# Side-chain replacements in a minibinder against a bacterial adenine methyltransferase

A tryptophan ends the chain of the target, a bacterial adenine methyltransferase. It closes a glycine-rich tail that extends from a β-strand, and this strand and tail, with nearby loops and helices, formed the site for an 83-residue minibinder. All complexes described here were modeled, and every binding outcome is a prediction drawn from those models, not a measurement.

Target sequence: MDIFKGEKSDEWGTPPELLIELGLGVRDALDVCASPVNKKFAEYWTKDDDCLGKEWPKNKICWMNPPFSKATSFFHKAVEEAQKGTKVLAIYKTTNLETLLWQNVILPHCDGVLFLKGRTEYVREQSAGKGVPFGSALIFFNIRKDIPTRKESIGYWINTHGGEW

Starting binder sequence: MIRVTLSPSGVKVKPIKEGEELIKELYQAIIKVAYIARAKYRALKIRRETVYVLVDGKKYKVVREVEKKGKKTIVDLEIKRLN

The starting binder laid its first helix across the site and paired its third strand with the target's backbone at Trp157 and Asn159. Each variant was built from, and compared with, the best design so far, termed the incumbent. All replacements were in the binder, and all residues numbered above 83 belong to the target.

## 1. Ala29Pro

Ala29, in the binder's first helix, rested against target Tyr156 and was replaced by proline. Predicted binding was greatly reduced, and the starting design remained the incumbent. The variant could not be placed reliably on the target, leaving no contacts from which to explain the loss in this sequence.

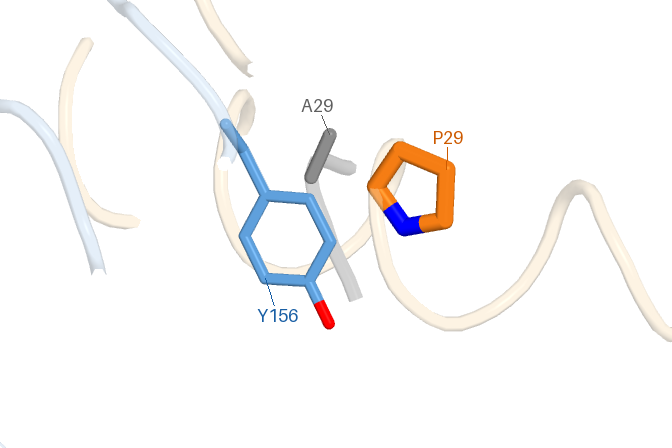
Ala29Pro near target Tyr156, overlaid on the incumbent's pose, with the old side chain in gray, the new one in orange and target residues in blue. In every panel, a dashed line is a polar contact in that particular model; the text counts only contacts that most of the models share.

## 2. Ala39Trp and Lys40Phe

Two helix neighbors became aromatic: Ala39, which nestled against target Gln103, Leu107 and Pro108, and Lys40, which only grazed Leu107, Pro108 and Thr160. The pair was predicted to be very harmful and was discarded. No dependable binding mode emerged. Tryptophan may have been too large for the space around the alanine, although the phenylalanine could also have been responsible.

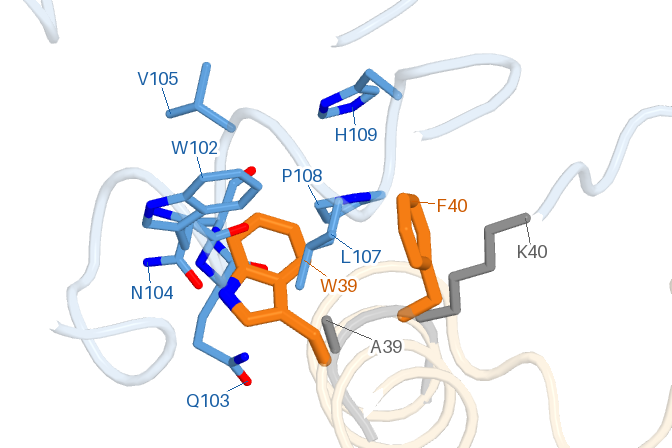
Ala39Trp and Lys40Phe overlaid on the incumbent's pose, near target Gln103, Leu107, Pro108 and His109.

## 3. Gln28Val

Valine replaced Gln28, a helix residue lying against target Tyr156. Predicted binding was reduced, so glutamine was retained. Valine made no persistent contact with the target, and new interactions elsewhere, from the Tyr35 backbone to Gln103 and from Glu49 to Gly162, did not compensate. The shorter side chain probably could not reach the tyrosine ring.

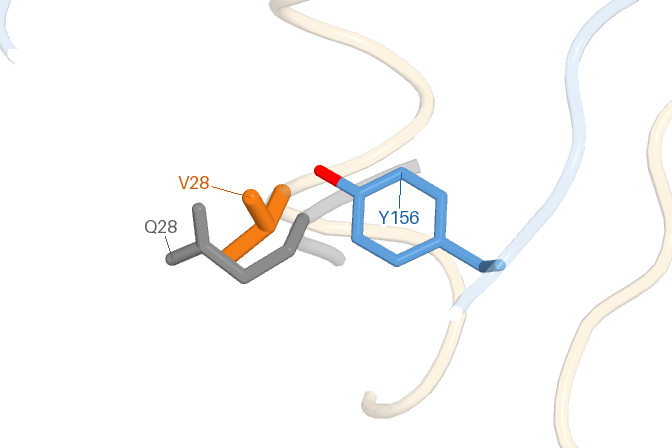
Gln28Val beside target Tyr156.

## 4. Lys32Met and Glu49Ala

Lys32 stretched from the helix across target Leu97, Phe115 and Ile158, whereas Glu49, in the third strand, merely brushed Thr160. Replacing them with methionine and alanine was predicted to be harmful, and neither was kept. Met32 still met Leu97 and Phe115 but exchanged Ile158 for Tyr156. Ala49 had no lasting contact, while binder Lys40 gained packing and a backbone-directed hydrogen bond at Pro108. Losing Ile158 may have mattered, but the two effects could not be separated.

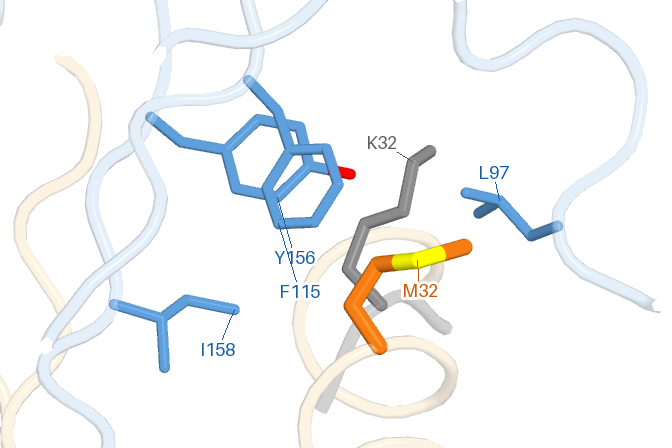
Lys32Met among target Leu97, Phe115, Tyr156 and Ile158.

## 5. Ala43Tyr

Ala43, farther along the helix, sat against target Pro108. With tyrosine in its place, predicted binding was sharply reduced, and the variant was dropped. Tyr43 kept the Pro108 contact and added His109, so lost contacts did not explain the result. A bulky ring here may have hindered the helix from seating closely.

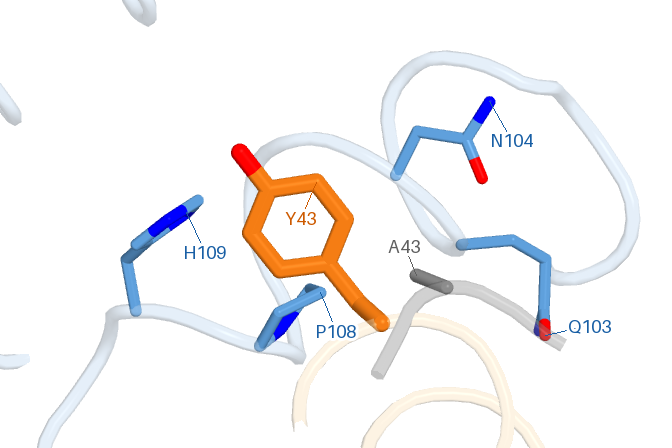
Ala43Tyr near target Pro108 and His109.

## 6. Lys32Ile

Lys32, spanning target Leu97, Phe115 and Ile158, was next replaced on its own, by isoleucine. The replacement was predicted to be strongly harmful and was not adopted. Ile32 touched Phe115 and Ile158 but no longer Leu97. Lysine has a long, flexible hydrocarbon stem beneath its charge, and this seemed to cover the nonpolar patch in a way that neither isoleucine nor methionine reproduced.

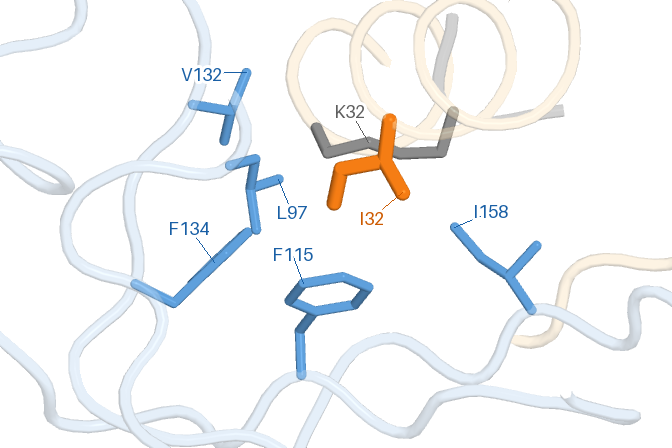
Lys32Ile among target Leu97, Phe115 and Ile158.

## 7. Tyr52Glu

Tyr52, in the third strand, formed a main-chain hydrogen bond with target Asn159 and lay along that residue and the tail from Gly162 to Trp165. Glutamate at this position reduced predicted binding, leaving the incumbent in place. Only the main-chain bond survived. The likely costs were the loss of packing against the tail and a negative charge introduced near target Glu164.

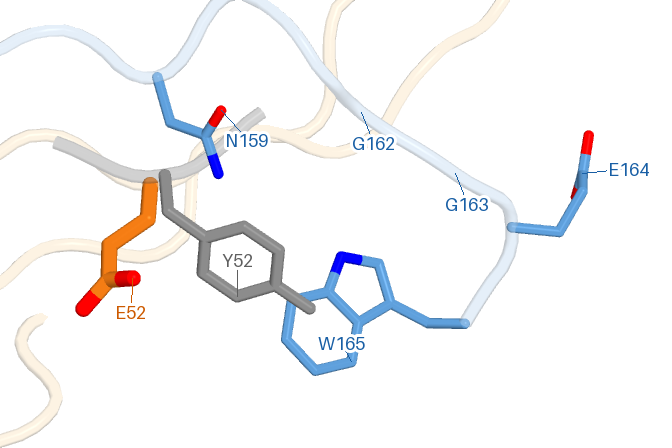
Tyr52Glu beside target Asn159 and the tail from Gly162 to Trp165.

## 8. Tyr52Ile and Leu82Lys

The same tail-contacting tyrosine became isoleucine, while Leu82, a loop residue in marginal contact with target Glu164, became lysine. Predicted binding was reduced and both replacements were set aside. Ile52 hydrogen-bonded to Asn159 through its backbone but lost the tail, and Lys82 found no stable partner. Binder Glu49 gained packing and a hydrogen bond at Gly162. Hydrophobicity alone appeared insufficient at position 52, though Lys82 may have shared in the loss.

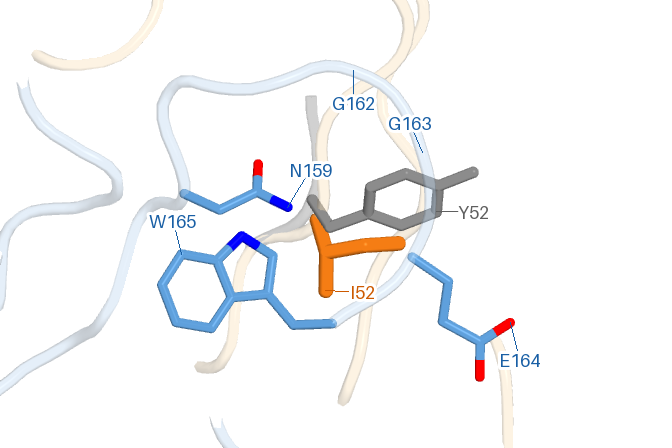
Tyr52Ile beside target Asn159 and the tail from Gly162 to Trp165.

## 9. Ile36Leu and Val51Ile

Ile36 projected from the helix onto target Leu107, Ile158 and Thr160, and strand residue Val51 lightly touched Asn159. Their replacement by leucine and isoleucine was predicted to be very harmful, and the incumbent stood. Leu36 retained only Leu107, while Ile51 just skimmed Ile158 and Asn159. Moving the side-chain branch at position 36 probably spoiled the fit against the target strand, although that change was not tested alone.

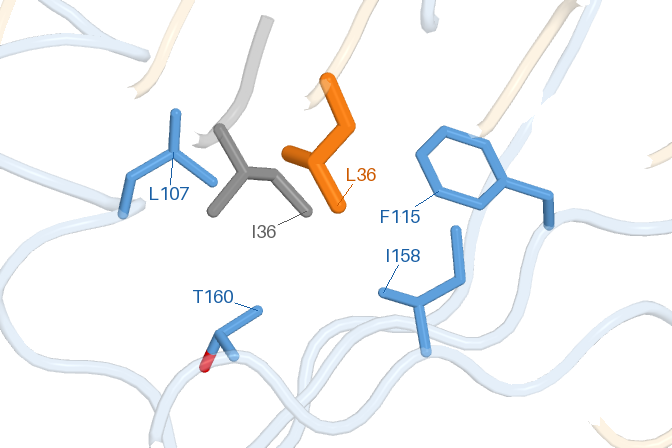
Ile36Leu among target Leu107, Phe115, Ile158 and Thr160.

## 10. Tyr35Met

Methionine replaced helix residue Tyr35, which leaned on target Leu97 and Glu98 and hydrogen-bonded to the latter. Predicted binding was reduced, so the tyrosine stayed. Met35 preserved the Leu97 contact but lost Glu98 entirely. This partly nonpolar, partly acidic loop seemed to suit a ring tipped with a hydrogen-bond donor, which methionine lacks.

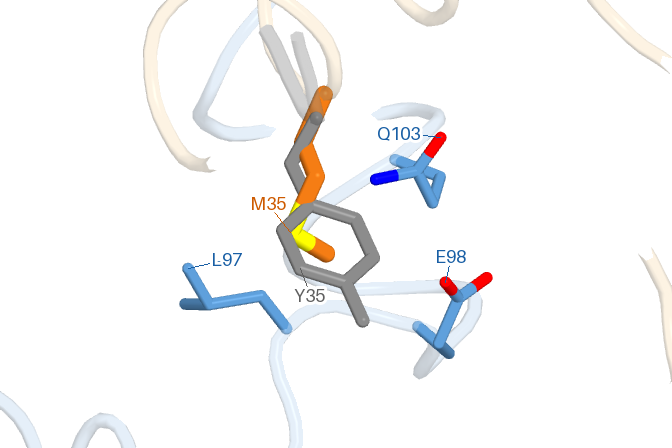
Tyr35Met near target Leu97, Glu98 and Gln103.

## 11. Ala39Ser and Leu54Asp

Serine replaced Ala39, seated against target Gln103, Leu107 and Pro108. Aspartate replaced strand residue Leu54, which contacted Thr149, Trp157 and Trp165 and paired with the Trp157 backbone. Together they greatly reduced predicted binding and were rejected. Ser39 kept the alanine's contacts and added a hydrogen bond to the Gln103 backbone, whereas Asp54 kept only the main-chain pairing. A charge beside the tryptophans was therefore the likelier cause, though it was not isolated.

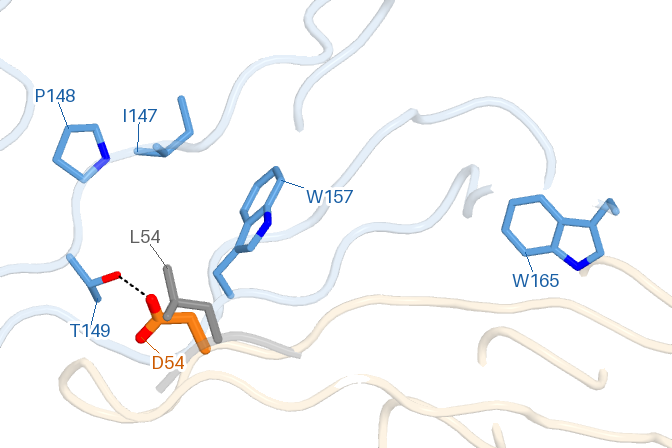
Leu54Asp near target Thr149, Trp157 and Trp165.

## 12. Ile36Thr and Val51Trp

Ile36, in contact with target Leu107, Ile158 and Thr160, became threonine, and Val51, at the fringe of Asn159, became tryptophan. This combination was predicted to be severely harmful and went no further. The model gave no trustworthy arrangement of the complex. Threonine may have been too small and polar for its surroundings, or tryptophan too bulky beside the paired strands.

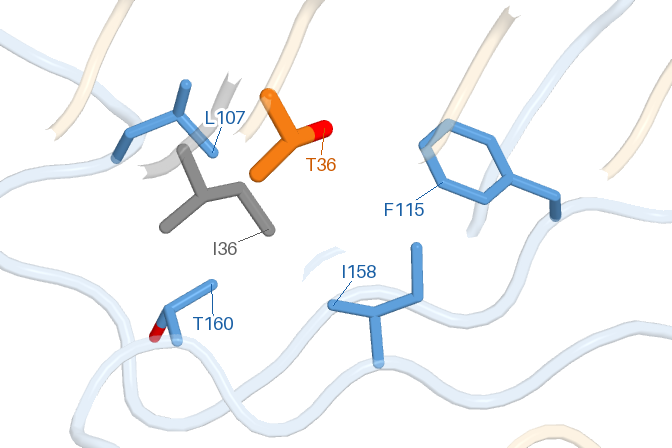
Ile36Thr among target Leu107, Phe115, Ile158 and Thr160.

## 13. Leu44Phe

Phenylalanine replaced Leu44, a helix residue resting on target Pro108. Predicted binding was improved, and this variant became the incumbent. Phe44 kept the same partner, and the binder's Tyr35 backbone gained a hydrogen bond to Gln103. That bond had also appeared in variant 3, so it was unlikely to be the whole explanation. Aromatic rings often stack well on proline, and a better fit to Pro108 was a plausible reason.

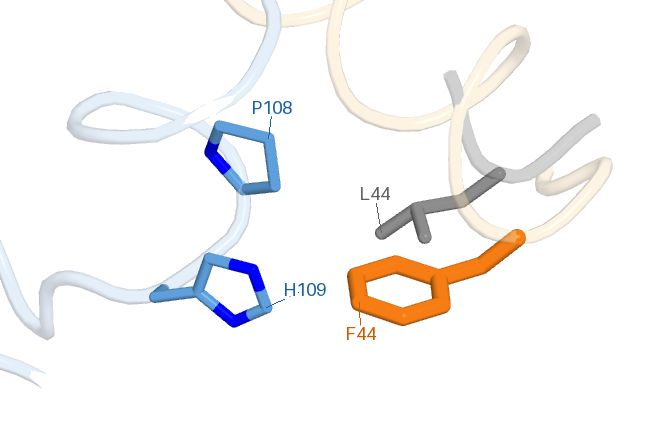
Leu44Phe beside target Pro108 and His109.

## 14. Glu18Asp and Ala29Pro

On the Phe44 incumbent, aspartate replaced Glu18, a second-strand residue with no regular target contact, and proline replaced Ala29, adjacent to target Tyr156. The pair was predicted to be helpful, and both replacements passed into a new incumbent. Asp18 also made no regular contact, Pro29 lay against Tyr156, and binder Leu54 lost Thr149. These contacts did not explain the gain, and neither replacement could be credited alone. The contrast with variant 1 suggested that the proline's effect depended on the rest of the sequence.

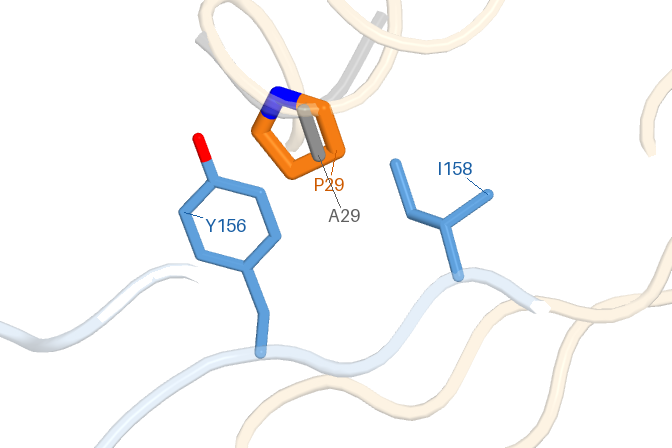
Ala29Pro near target Tyr156 and Ile158.

## 15. Tyr52Lys and Val53Ile

In the incumbent, Tyr52 hydrogen-bonded to target Asn159 through its backbone and lay against Asn159, Gly163, Glu164 and Trp165, while Val53 touched Ile158. With lysine and isoleucine at these positions, predicted binding was essentially unchanged, and the incumbent was retained. Lys52 kept the backbone bonds and the Trp165 contact and formed a salt bridge with Glu164; Ile53 still met Ile158. Elsewhere, binder Lys40 gained Pro108 and Glu49 lost Gly162. The salt bridge may have offset the lost ring packing, consistent with glutamate and isoleucine faring poorly when they failed to engage the tail.

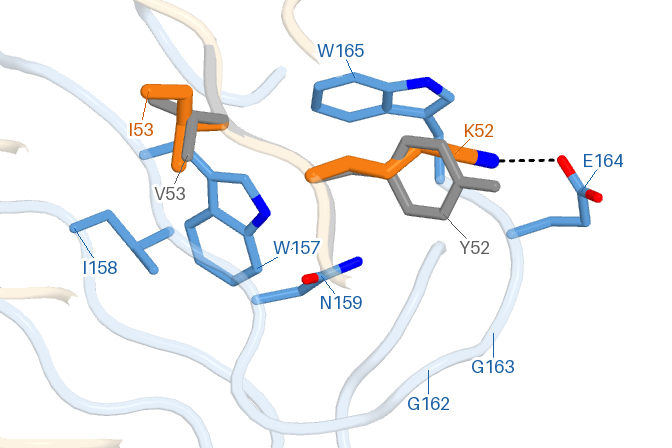
Tyr52Lys and Val53Ile near target Ile158, Asn159, Glu164 and Trp165.

## 16. Val53Thr and Leu54Ile

Threonine replaced Val53, which touched target Ile158. Isoleucine replaced Leu54, which contacted Glu152, Trp157 and Trp165 and paired with the Trp157 backbone. Predicted binding was greatly reduced, and neither replacement was carried forward. The binder's position on the target could not be established. A hydroxyl against Ile158, altered branching beside the tryptophans, or both may have disturbed the strand pairing.

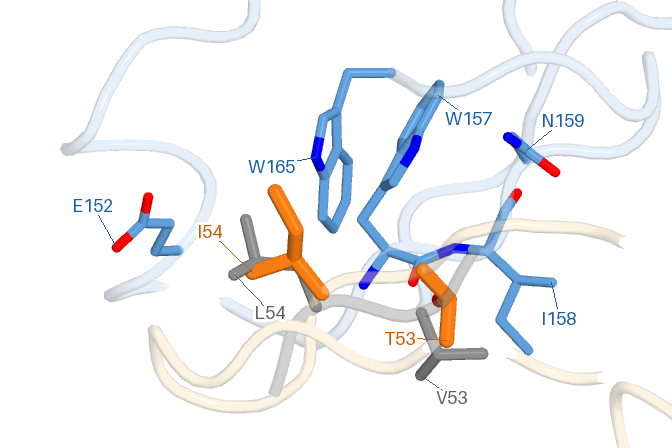
Val53Thr and Leu54Ile overlaid on the incumbent's pose, near target Glu152, Trp157, Ile158 and Trp165.

## The final design and what the target favors

The best design was variant 14, carrying Glu18Asp, Ala29Pro and Leu44Phe. Its interface was modeled with confidence, and its predicted binding was greatly improved over the starting design.

Final binder sequence: MIRVTLSPSGVKVKPIKDGEELIKELYQPIIKVAYIARAKYRAFKIRRETVYVLVDGKKYKVVREVEKKGKKTIVDLEIKRLN

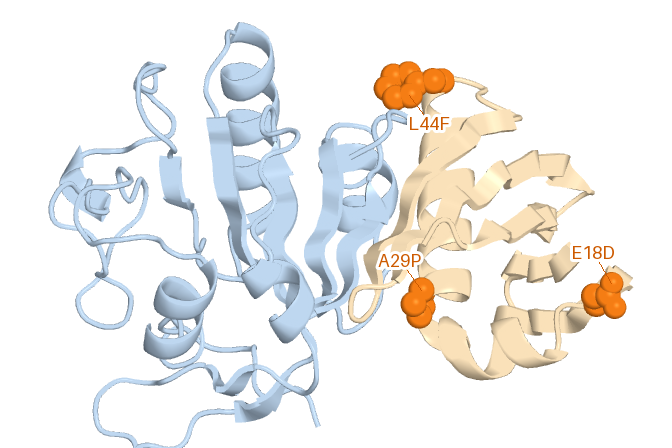
The final complex, with the target in pale blue, the binder in pale orange and side chains that differ from the start as orange spheres.

Along the binder helix, the predictions favored glutamine over valine at position 28, near target Tyr156; a long lysine at 32, across Leu97, Phe115 and Ile158; tyrosine at 35, for Leu97 and Glu98; and isoleucine at 36, against Leu107 and Ile158. Around Pro108, they favored small residues at 39 and 43 and phenylalanine at 44. Salt bridges from Arg38 to target Glu98 and from Asp56 to Lys117 persisted but were not tested.

Along the binder strand, they favored backbone pairing with target Trp157 and Asn159, a tail-engaging tyrosine or possibly lysine at 52, a nonpolar side chain at 53, and leucine at 54 against Trp157 and Trp165. They argued against acids at 52 and 54, bulky rings at 39 and 43, and even conservative replacements at 36 and 54, although the evidence for 36, 39, 53 and 54 came only from paired changes. Proline at 29 was favored only in the company of Asp18 and Phe44.